Engineer: The target is the flagellar protein FliJ from Fusibacter, or possibly one domain of it: MRLDQEEKLKNDLARRVQKRQAILDKMERLKEDLETYSGWVQEGLINGRRMDYREIDQGKKYYRKHIQDLKHALRQAEAEIEHAKAILIEAMKERKVMEKLKENDFQNYIEAFNIADAKVIEEIVNYKNNKKDGDE

The starting binder is a nanobody of 118 residues: EVQLVESGGGLVQPGGSLRLSCAASDYTFSTYSLGWYRQAPGKGREFVAAIMQGGVTLYADSVKGRFTISRDNSKNTVYLQMNSLRAEDTAVYYCAAFRTLGGAKWYWGQGTQVTVSS

Predicted structure:
């Protein structure tokens, strides 16, 4: 797999991680709203107001259902992240294998020329150092 | 601390309409749930309506279908549209703000008079 395809997979993973975070943020906001909703209900009951208990139950049911829907969406987003990670890991393994094969071909080329000067050796060392630094 | 100022009260005939406004002085307005209470002479304060940060509303049974609460975060204002007004709606209407962030805290306005009379 080519480096441009690997970069596309990294970008796809990043988008999926950001989607998961948006779901978590929405869940937190909804939980805060439920707490304030419950506070209004409690304060109103203390002050002797007449409330339709069915409507109160419907409001709490609305919050619980939407939180549950977000929990389902969260599980799906997490599964999509794990899948995207697996695809990216396989692409990275395939790239690492191809890099090893190219490195071996370069070594065979040097051996065929029977050249043992410091410049060729230095290029090999610099190539390996650059590959380690560029694995990001 | 948030300061709440009600307006829009007045005298109106039965069956009429009136729109109350409550302006807040705090630029963190969007972090509050908001609502209205009312108090008639010689009676206790009673809940009228509330609106959550996310827009979910809650109404007292006596006003459901007649009153509509809304909020405009760009103007730091909550509204109460009161339709089909009745004599029993006569009261001082108080704006309230509530949030649980940083501890449960309630804030109250000074009230605006609504009188429904022929």
């Amino acid at each position: 797999m080519r480096l441009d395809q690997e970069e596309k997979l990294k970008n796809d993973l990043a988008r999926r991680v950001q989607k998961r975070q948006a779901i978590l943020d929405k869940m937190e906001r909804l939980k805060e709203d439920l707490e304030t909703y419950s506070g209004w209900v409690q304060e109103g009951l203390i002050n002797g107001r007449r409330m339709d208990y069915r409507e109160i139950d419907q409001g709490k049911k609305y919050y619980r259902k939407h939180i549950q829907d977000l929990k389902h969406a969260l599980r799906q987003a997490e599964a999509e992240i794990e899948h995207a990670k697996a695809i990216l890991i396989e692409a990275m393994k395939e790239r690492k294998v191809m890099e090893k094969l190219k490195e071996n071909d370069f070594q065979n080329y040097i051996e065929a020329f029977n050249i043992a000067d410091a410049k060729v050796i230095e290029e090999i060392v610099n190539y390996k150092n650059n590959k380690k630094d560029g694995d990001e | 601390e948030v300061q709440l100022v009600e307006s829009g009260g007045g005298l109106v005939q039965p069956g009429g309409s009136l729109r109350l406004s409550c302006a807040a002085s705090d630029y963190t307005f969007s972090t509050y749930s908001l609502g209205w209470y009312r108090q008639a002479p010689g009676k206790g304060r009673e809940f009228v309506a509330a609106i959550m940060q996310g827009g979910v509303t809650l109404y007292a049974d006596s006003v459901k279908g007649r009153f509509t609460i809304s909020r405009d975060n760009s103007k730091n204002t909550v509204y109460l549209q009161m339709n089909s007004l009745r004599a029993e709606d006569t009261a001082v209407y108080y704006c309230a703000a509530f949030r649980t962030l940083g501890g449960a805290k309630w804030y109250w306005g000074q009230g605006t008079q609504v009188t429904v009379s022929s």

Where does it sit?

Analyst: On a mostly helical surface around target Trp40. Binder Ser33, Tyr37, Phe47, Ala50, Met52, Ala96, Phe98 and Trp106 surround that tryptophan, while framework residues Asp61 and Lys64 reach a target loop running from Arg49 to Asp52. Numbering is sequential along each chain and follows no antibody scheme. The structures and binding effects are computed estimates, presumably sensible but not measured.

Engineer: Call the best design so far the parent. What does the first round, Tyr59→Gln in CDR2, do?

Analyst: Predicted binding is about the same, so the parent stays. The tyrosine only grazes target Met51 and Glu55, and the glutamine still grazes Glu55. The ring apparently contributes little to the interface.

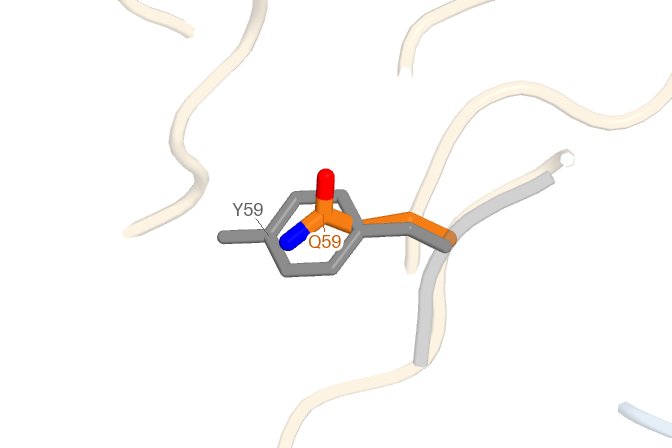
Tyr59→Gln, with the old side chain gray and the new one orange; target residues, blue in close-ups, are too distant to be drawn here. Only one of the repeated predictions is pictured each time, with dashes for its possible hydrogen bonds; some don't hold up in repeat predictions, and the text doesn't count them.

Engineer: What about Thr100→Tyr in CDR3?

Analyst: It is predicted to bind far worse and is dropped. The threonine hydrogen-bonds to target Glu35, whereas the tyrosine variant cannot be placed reliably on the target. A large ring may not fit where a short polar side chain did, but there are no new contacts to confirm that.

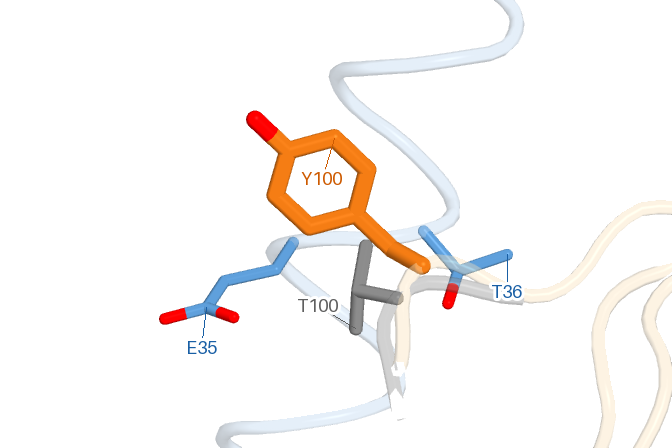
Thr100→Tyr, shown with target Glu35 and Thr36.

Engineer: And Phe98→Tyr together with Leu101→Arg, both in CDR3?

Analyst: The pair is predicted to boost binding, and this design becomes the parent. Binder Tyr98 lies against target Thr36, Gly39 and Trp40, just as the phenylalanine did. Binder Leu101 had no consistent contact, while the positively charged arginine forms a salt bridge with target Glu32. That bridge is the visible difference, but the edits arrive together, so neither can take the credit alone.

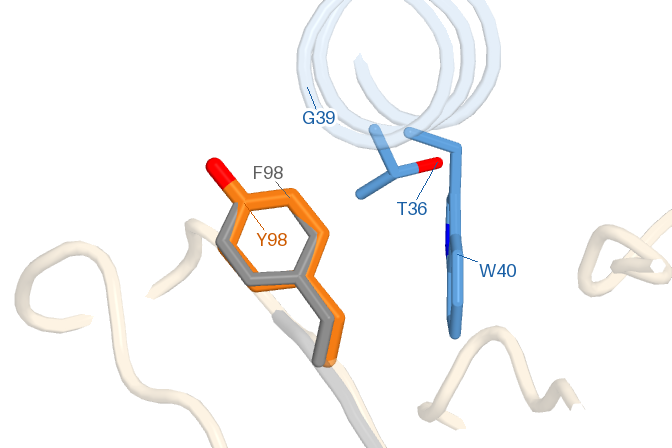
Phe98→Tyr, shown with target Thr36, Gly39 and Trp40.

Engineer: How does Tyr98→Ile compare with that parent?

Analyst: It is inferior by the score, so Tyr98 stays. Isoleucine keeps the contacts with target Thr36 and Trp40 but loses Gly39. A glycine leaves a shallow hollow on a helix, and a side chain that branches close to its backbone may be poorly shaped to cover it. Binder Gln53 gains a backbone hydrogen bond to target Asp33, which apparently does not compensate.

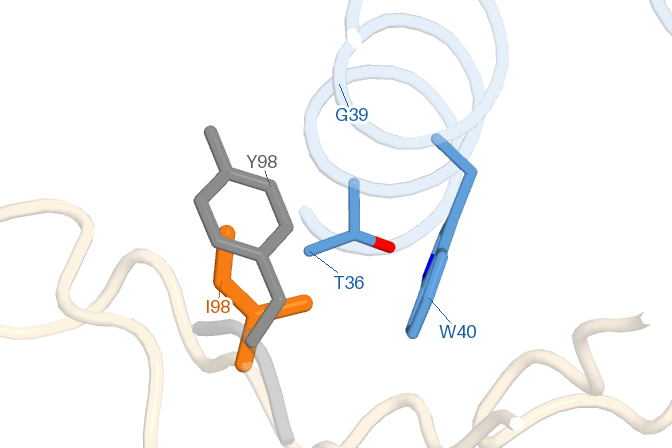
Tyr98→Ile, shown with target Thr36, Gly39 and Trp40.

Engineer: What happens with Met52→Pro and Gln53→Gly in CDR2?

Analyst: Together they are predicted to diminish binding greatly, and neither is kept. The methionine rests against target Thr36, Tyr37 and Trp40; proline retains the last two and meets Thr36 through a backbone hydrogen bond. The glutamine brushes target Arg29, Glu32 and Asp33, whereas the glycine makes a backbone hydrogen bond to target Tyr63. Binder Gly54 gains one to target Tyr62, and binder Ser33 now contacts target Thr36.

These new partners suggest a rearranged loop, which is plausible when a rigid residue and a flexible one arrive side by side. The contacts do not reveal which edit costs more.

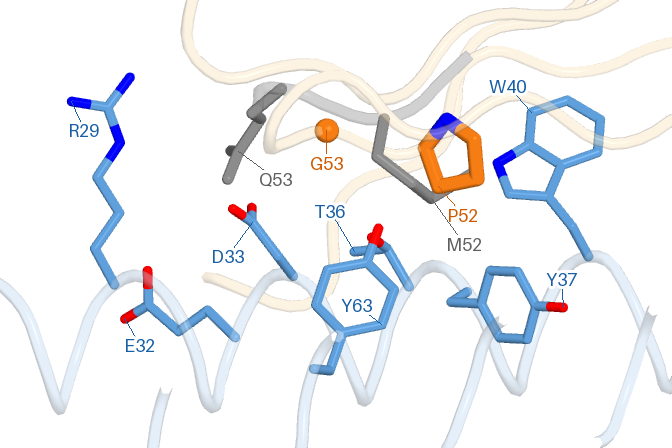
Met52→Pro and Gln53→Gly, shown with target Arg29, Glu32, Asp33, Thr36, Tyr37, Trp40 and Tyr63.

Engineer: What does Val56→Ala do in the same loop?

Analyst: The variant is predicted to bind worse, and the parent stands. Valine nestles among target Tyr37, Tyr62 and Tyr63, while alanine only just reaches Tyr63. Removing two methyl groups probably leaves this aromatic patch without enough nonpolar surface to lean on.

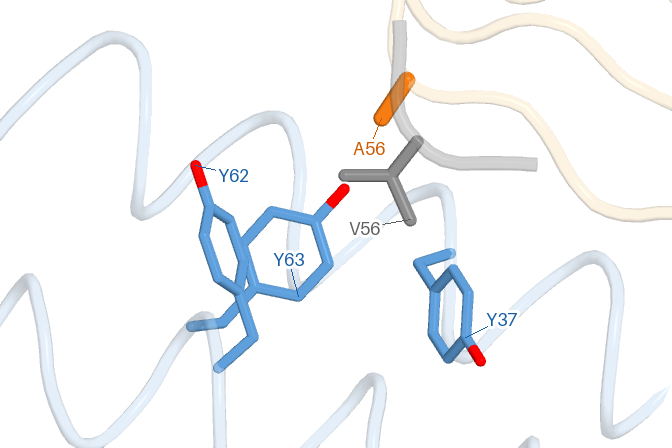
Val56→Ala, shown with target Tyr37, Tyr62 and Tyr63.

Engineer: And Ser33→Gly in CDR1?

Analyst: This one is superior by the score and is carried forward. Serine presses against target Trp40 and hydrogen-bonds to it, while glycine only skims Trp40 and Thr36. Elsewhere, binder Gln53 and Thr100 gain backbone hydrogen bonds to target Asp33 and Thr36, respectively. Binder Leu58 loses its contact with target Tyr37, and Thr100 its hydrogen bond to target Glu35. Removing the side chain may let the neighbouring loops settle more comfortably onto the helix, outweighing those losses.

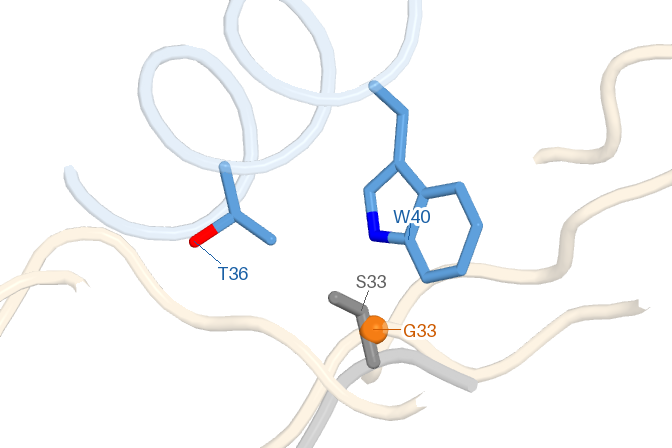
Ser33→Gly, shown with target Thr36 and Trp40.

Engineer: The next round combines Ala50→Gly in CDR2 with Arg99→Tyr in CDR3. How does it fare?

Analyst: It is predicted to bind much worse, so both edits are discarded. In the parent, the alanine sits against target Trp40 and the arginine lightly touches target Thr36. The variant has no trustworthy binding geometry. Losing a methyl group beside the tryptophan could matter, as could adding a ring to CDR3, but the effects cannot be separated.

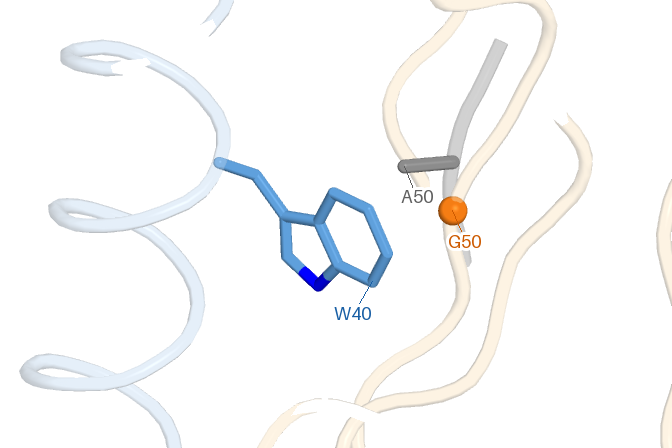
Ala50→Gly, shown with target Trp40.

Engineer: What about Gly33→Glu?

Analyst: By the score it is far inferior, and glycine stays. The parent's faint contacts with target Thr36 and Trp40 give way to a complex too uncertain to interpret. Since glycine also outperforms serine, space here is probably tight. Glutamate would add bulk and might bring its negative charge near target Asp33.

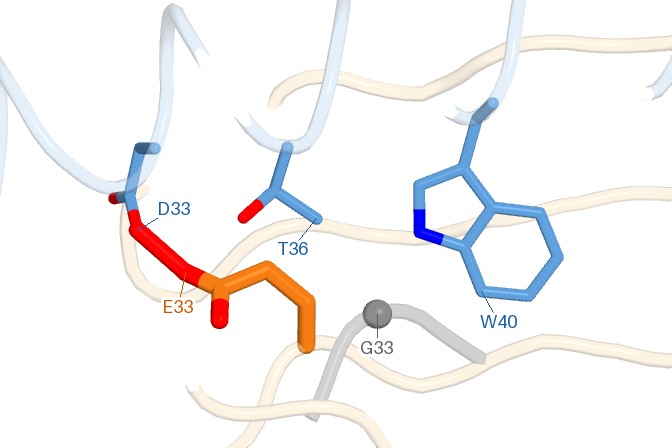
Gly33→Glu, shown with target Asp33, Thr36 and Trp40.

Engineer: How does Val56→Ser turn out?

Analyst: It is predicted to diminish binding sharply, so valine remains. Serine touches target Tyr63 and hydrogen-bonds to it, but gives up valine's contacts with target Tyr37 and Tyr62. A backbone hydrogen bond from binder Tyr59 to target Glu55 also disappears. As with alanine, the likely problem is poor coverage of the tyrosines, which a polar contact does not seem to make up for.

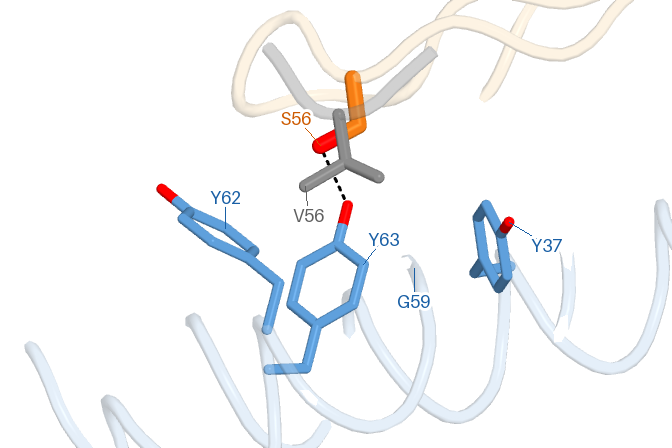
Val56→Ser, shown with target Tyr37, Gly59, Tyr62 and Tyr63.

Engineer: And Gly54→Phe in CDR2?

Analyst: That design is predicted to bind better and becomes the parent. The glycine's backbone hydrogen bond to target Asp33 survives, and the new ring lies across target Arg29, Leu30 and Asp33. Binder Asp61 also comes to rest against target Arg50, and binder Thr100 against target Glu32. The gain plausibly comes from covering the leucine and the nonpolar stems of its charged neighbours.

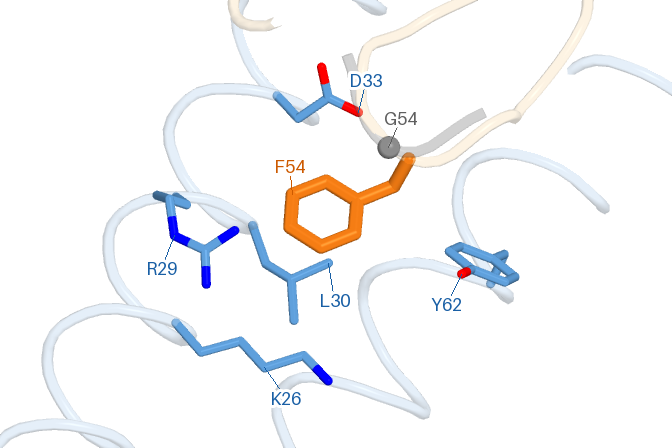
Gly54→Phe, shown with target Lys26, Arg29, Leu30, Asp33 and Tyr62.

Engineer: What does Arg99→Gln do?

Analyst: It is about level by the score, so the parent is retained. Both side chains only brush target Thr36, which suggests that the positive charge matters little here. Binder Thr100 loses its contact with target Glu32 at no evident cost.

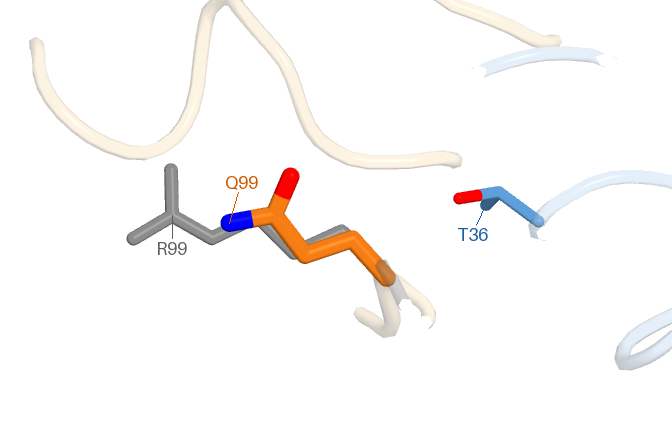
Arg99→Gln, shown with target Thr36.

Engineer: And Arg101→Met?

Analyst: Predicted binding hardly changes, and Arg101 stays. The salt bridge with target Glu32 is replaced by a glancing contact, so the bridge seems dispensable in this parent. Exposed charge pairs often give little net benefit because water solvates both partners well. That is further reason for caution about crediting the earlier paired gain to the bridge.

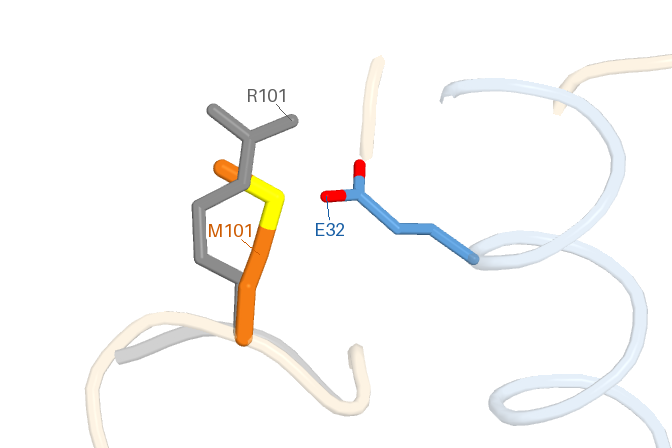
Arg101→Met, shown with target Glu32.

Engineer: What happens with Gly35→Tyr in CDR1?

Analyst: The variant is predicted to bind far worse and is set aside. Glycine scarcely touches target Trp40, while tyrosine lies against it. However, the binder shifts, and its Tyr37, Ala50 and Met52 all lose contact with that tryptophan, although binder Leu58 regains target Tyr37. The new ring probably fills space that the tryptophan needs.

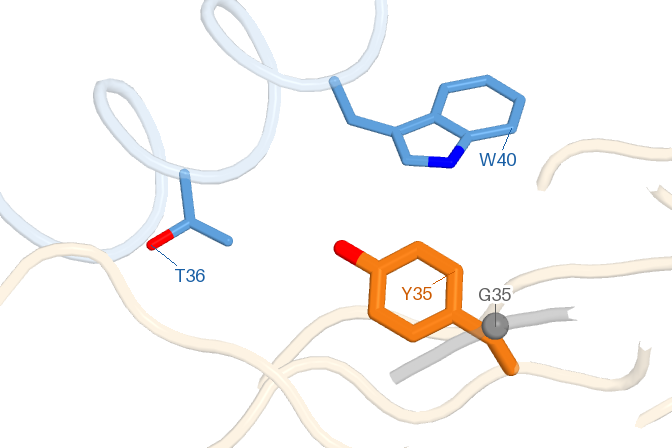
Gly35→Tyr, shown with target Thr36 and Trp40.

Engineer: How about Tyr98→Leu?

Analyst: The score is essentially unchanged, so the parent keeps tyrosine. Leucine covers the same target residues, Thr36, Gly39 and Trp40. Binder Gly33 gains a backbone hydrogen bond to target Trp40, binder Gln53 a hydrogen bond to target Arg29, and binder Phe54 a contact with target Tyr62. Meanwhile binder Thr100 loses its links to target Glu32 and Thr36. Set beside isoleucine, this suggests that reaching Gly39 matters more than being aromatic, though the two edits have different parents.

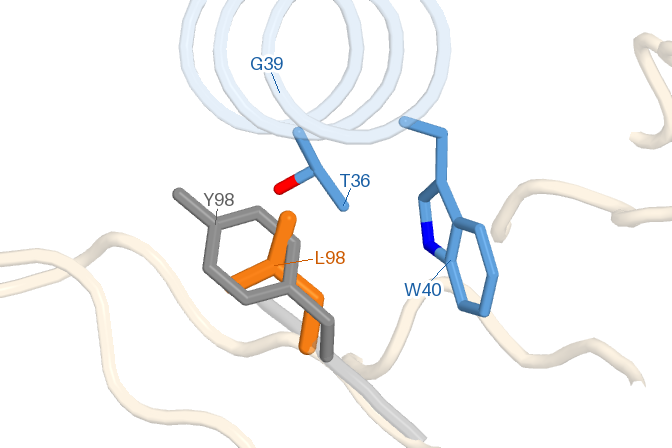
Tyr98→Leu, shown with target Thr36, Gly39 and Trp40.

Engineer: Which design is best overall?

Analyst: The one carrying Ser33→Gly, Gly54→Phe, Phe98→Tyr and Leu101→Arg. It is predicted to bind far better than the start, with a confidently modelled interface. Its sequence is: EVQLVESGGGLVQPGGSLRLSCAASDYTFSTYGLGWYRQAPGKGREFVAAIMQFGVTLYADSVKGRFTISRDNSKNTVYLQMNSLRAEDTAVYYCAAYRTRGGAKWYWGQGTQVTVSS

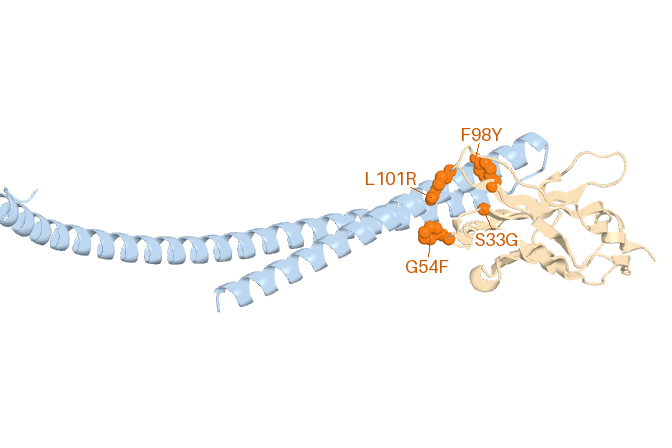
The whole final complex, with the target pale blue, the binder pale orange and the side chains that differ from the start as orange spheres.

Engineer: So what does this target want from a binder?

Analyst: The predictions favor a nonpolar pocket for target Trp40, lined by binder Tyr37, Phe47, Ala50, Met52, Leu58, Tyr98 and Trp106, with glycines at 33 and 35 apparently leaving it room. Binder position 98 suits a side chain that also covers target Gly39, such as tyrosine or leucine.

Beside the pocket, they favor binder Val56 against the target's tyrosines and binder Phe54 over target Arg29 and Leu30. Binder Thr100 fits along the helix, while binder Asp61 pairs backbones with target Arg50 and binder Lys64 forms salt bridges with target Asp52 and Glu55, though no edit tests those two framework residues. Binder positions 59, 99 and 101 tolerate the single edits tried.

The predictions argue against bulky replacements at binder positions 33, 35 and 100, smaller side chains at 56, and isoleucine at 98. They also disfavor Met52→Pro with Gln53→Gly, and Ala50→Gly with Arg99→Tyr. Overall, they favor a close fit around the target's nonpolar side chains over any one hydrogen bond or salt bridge tested.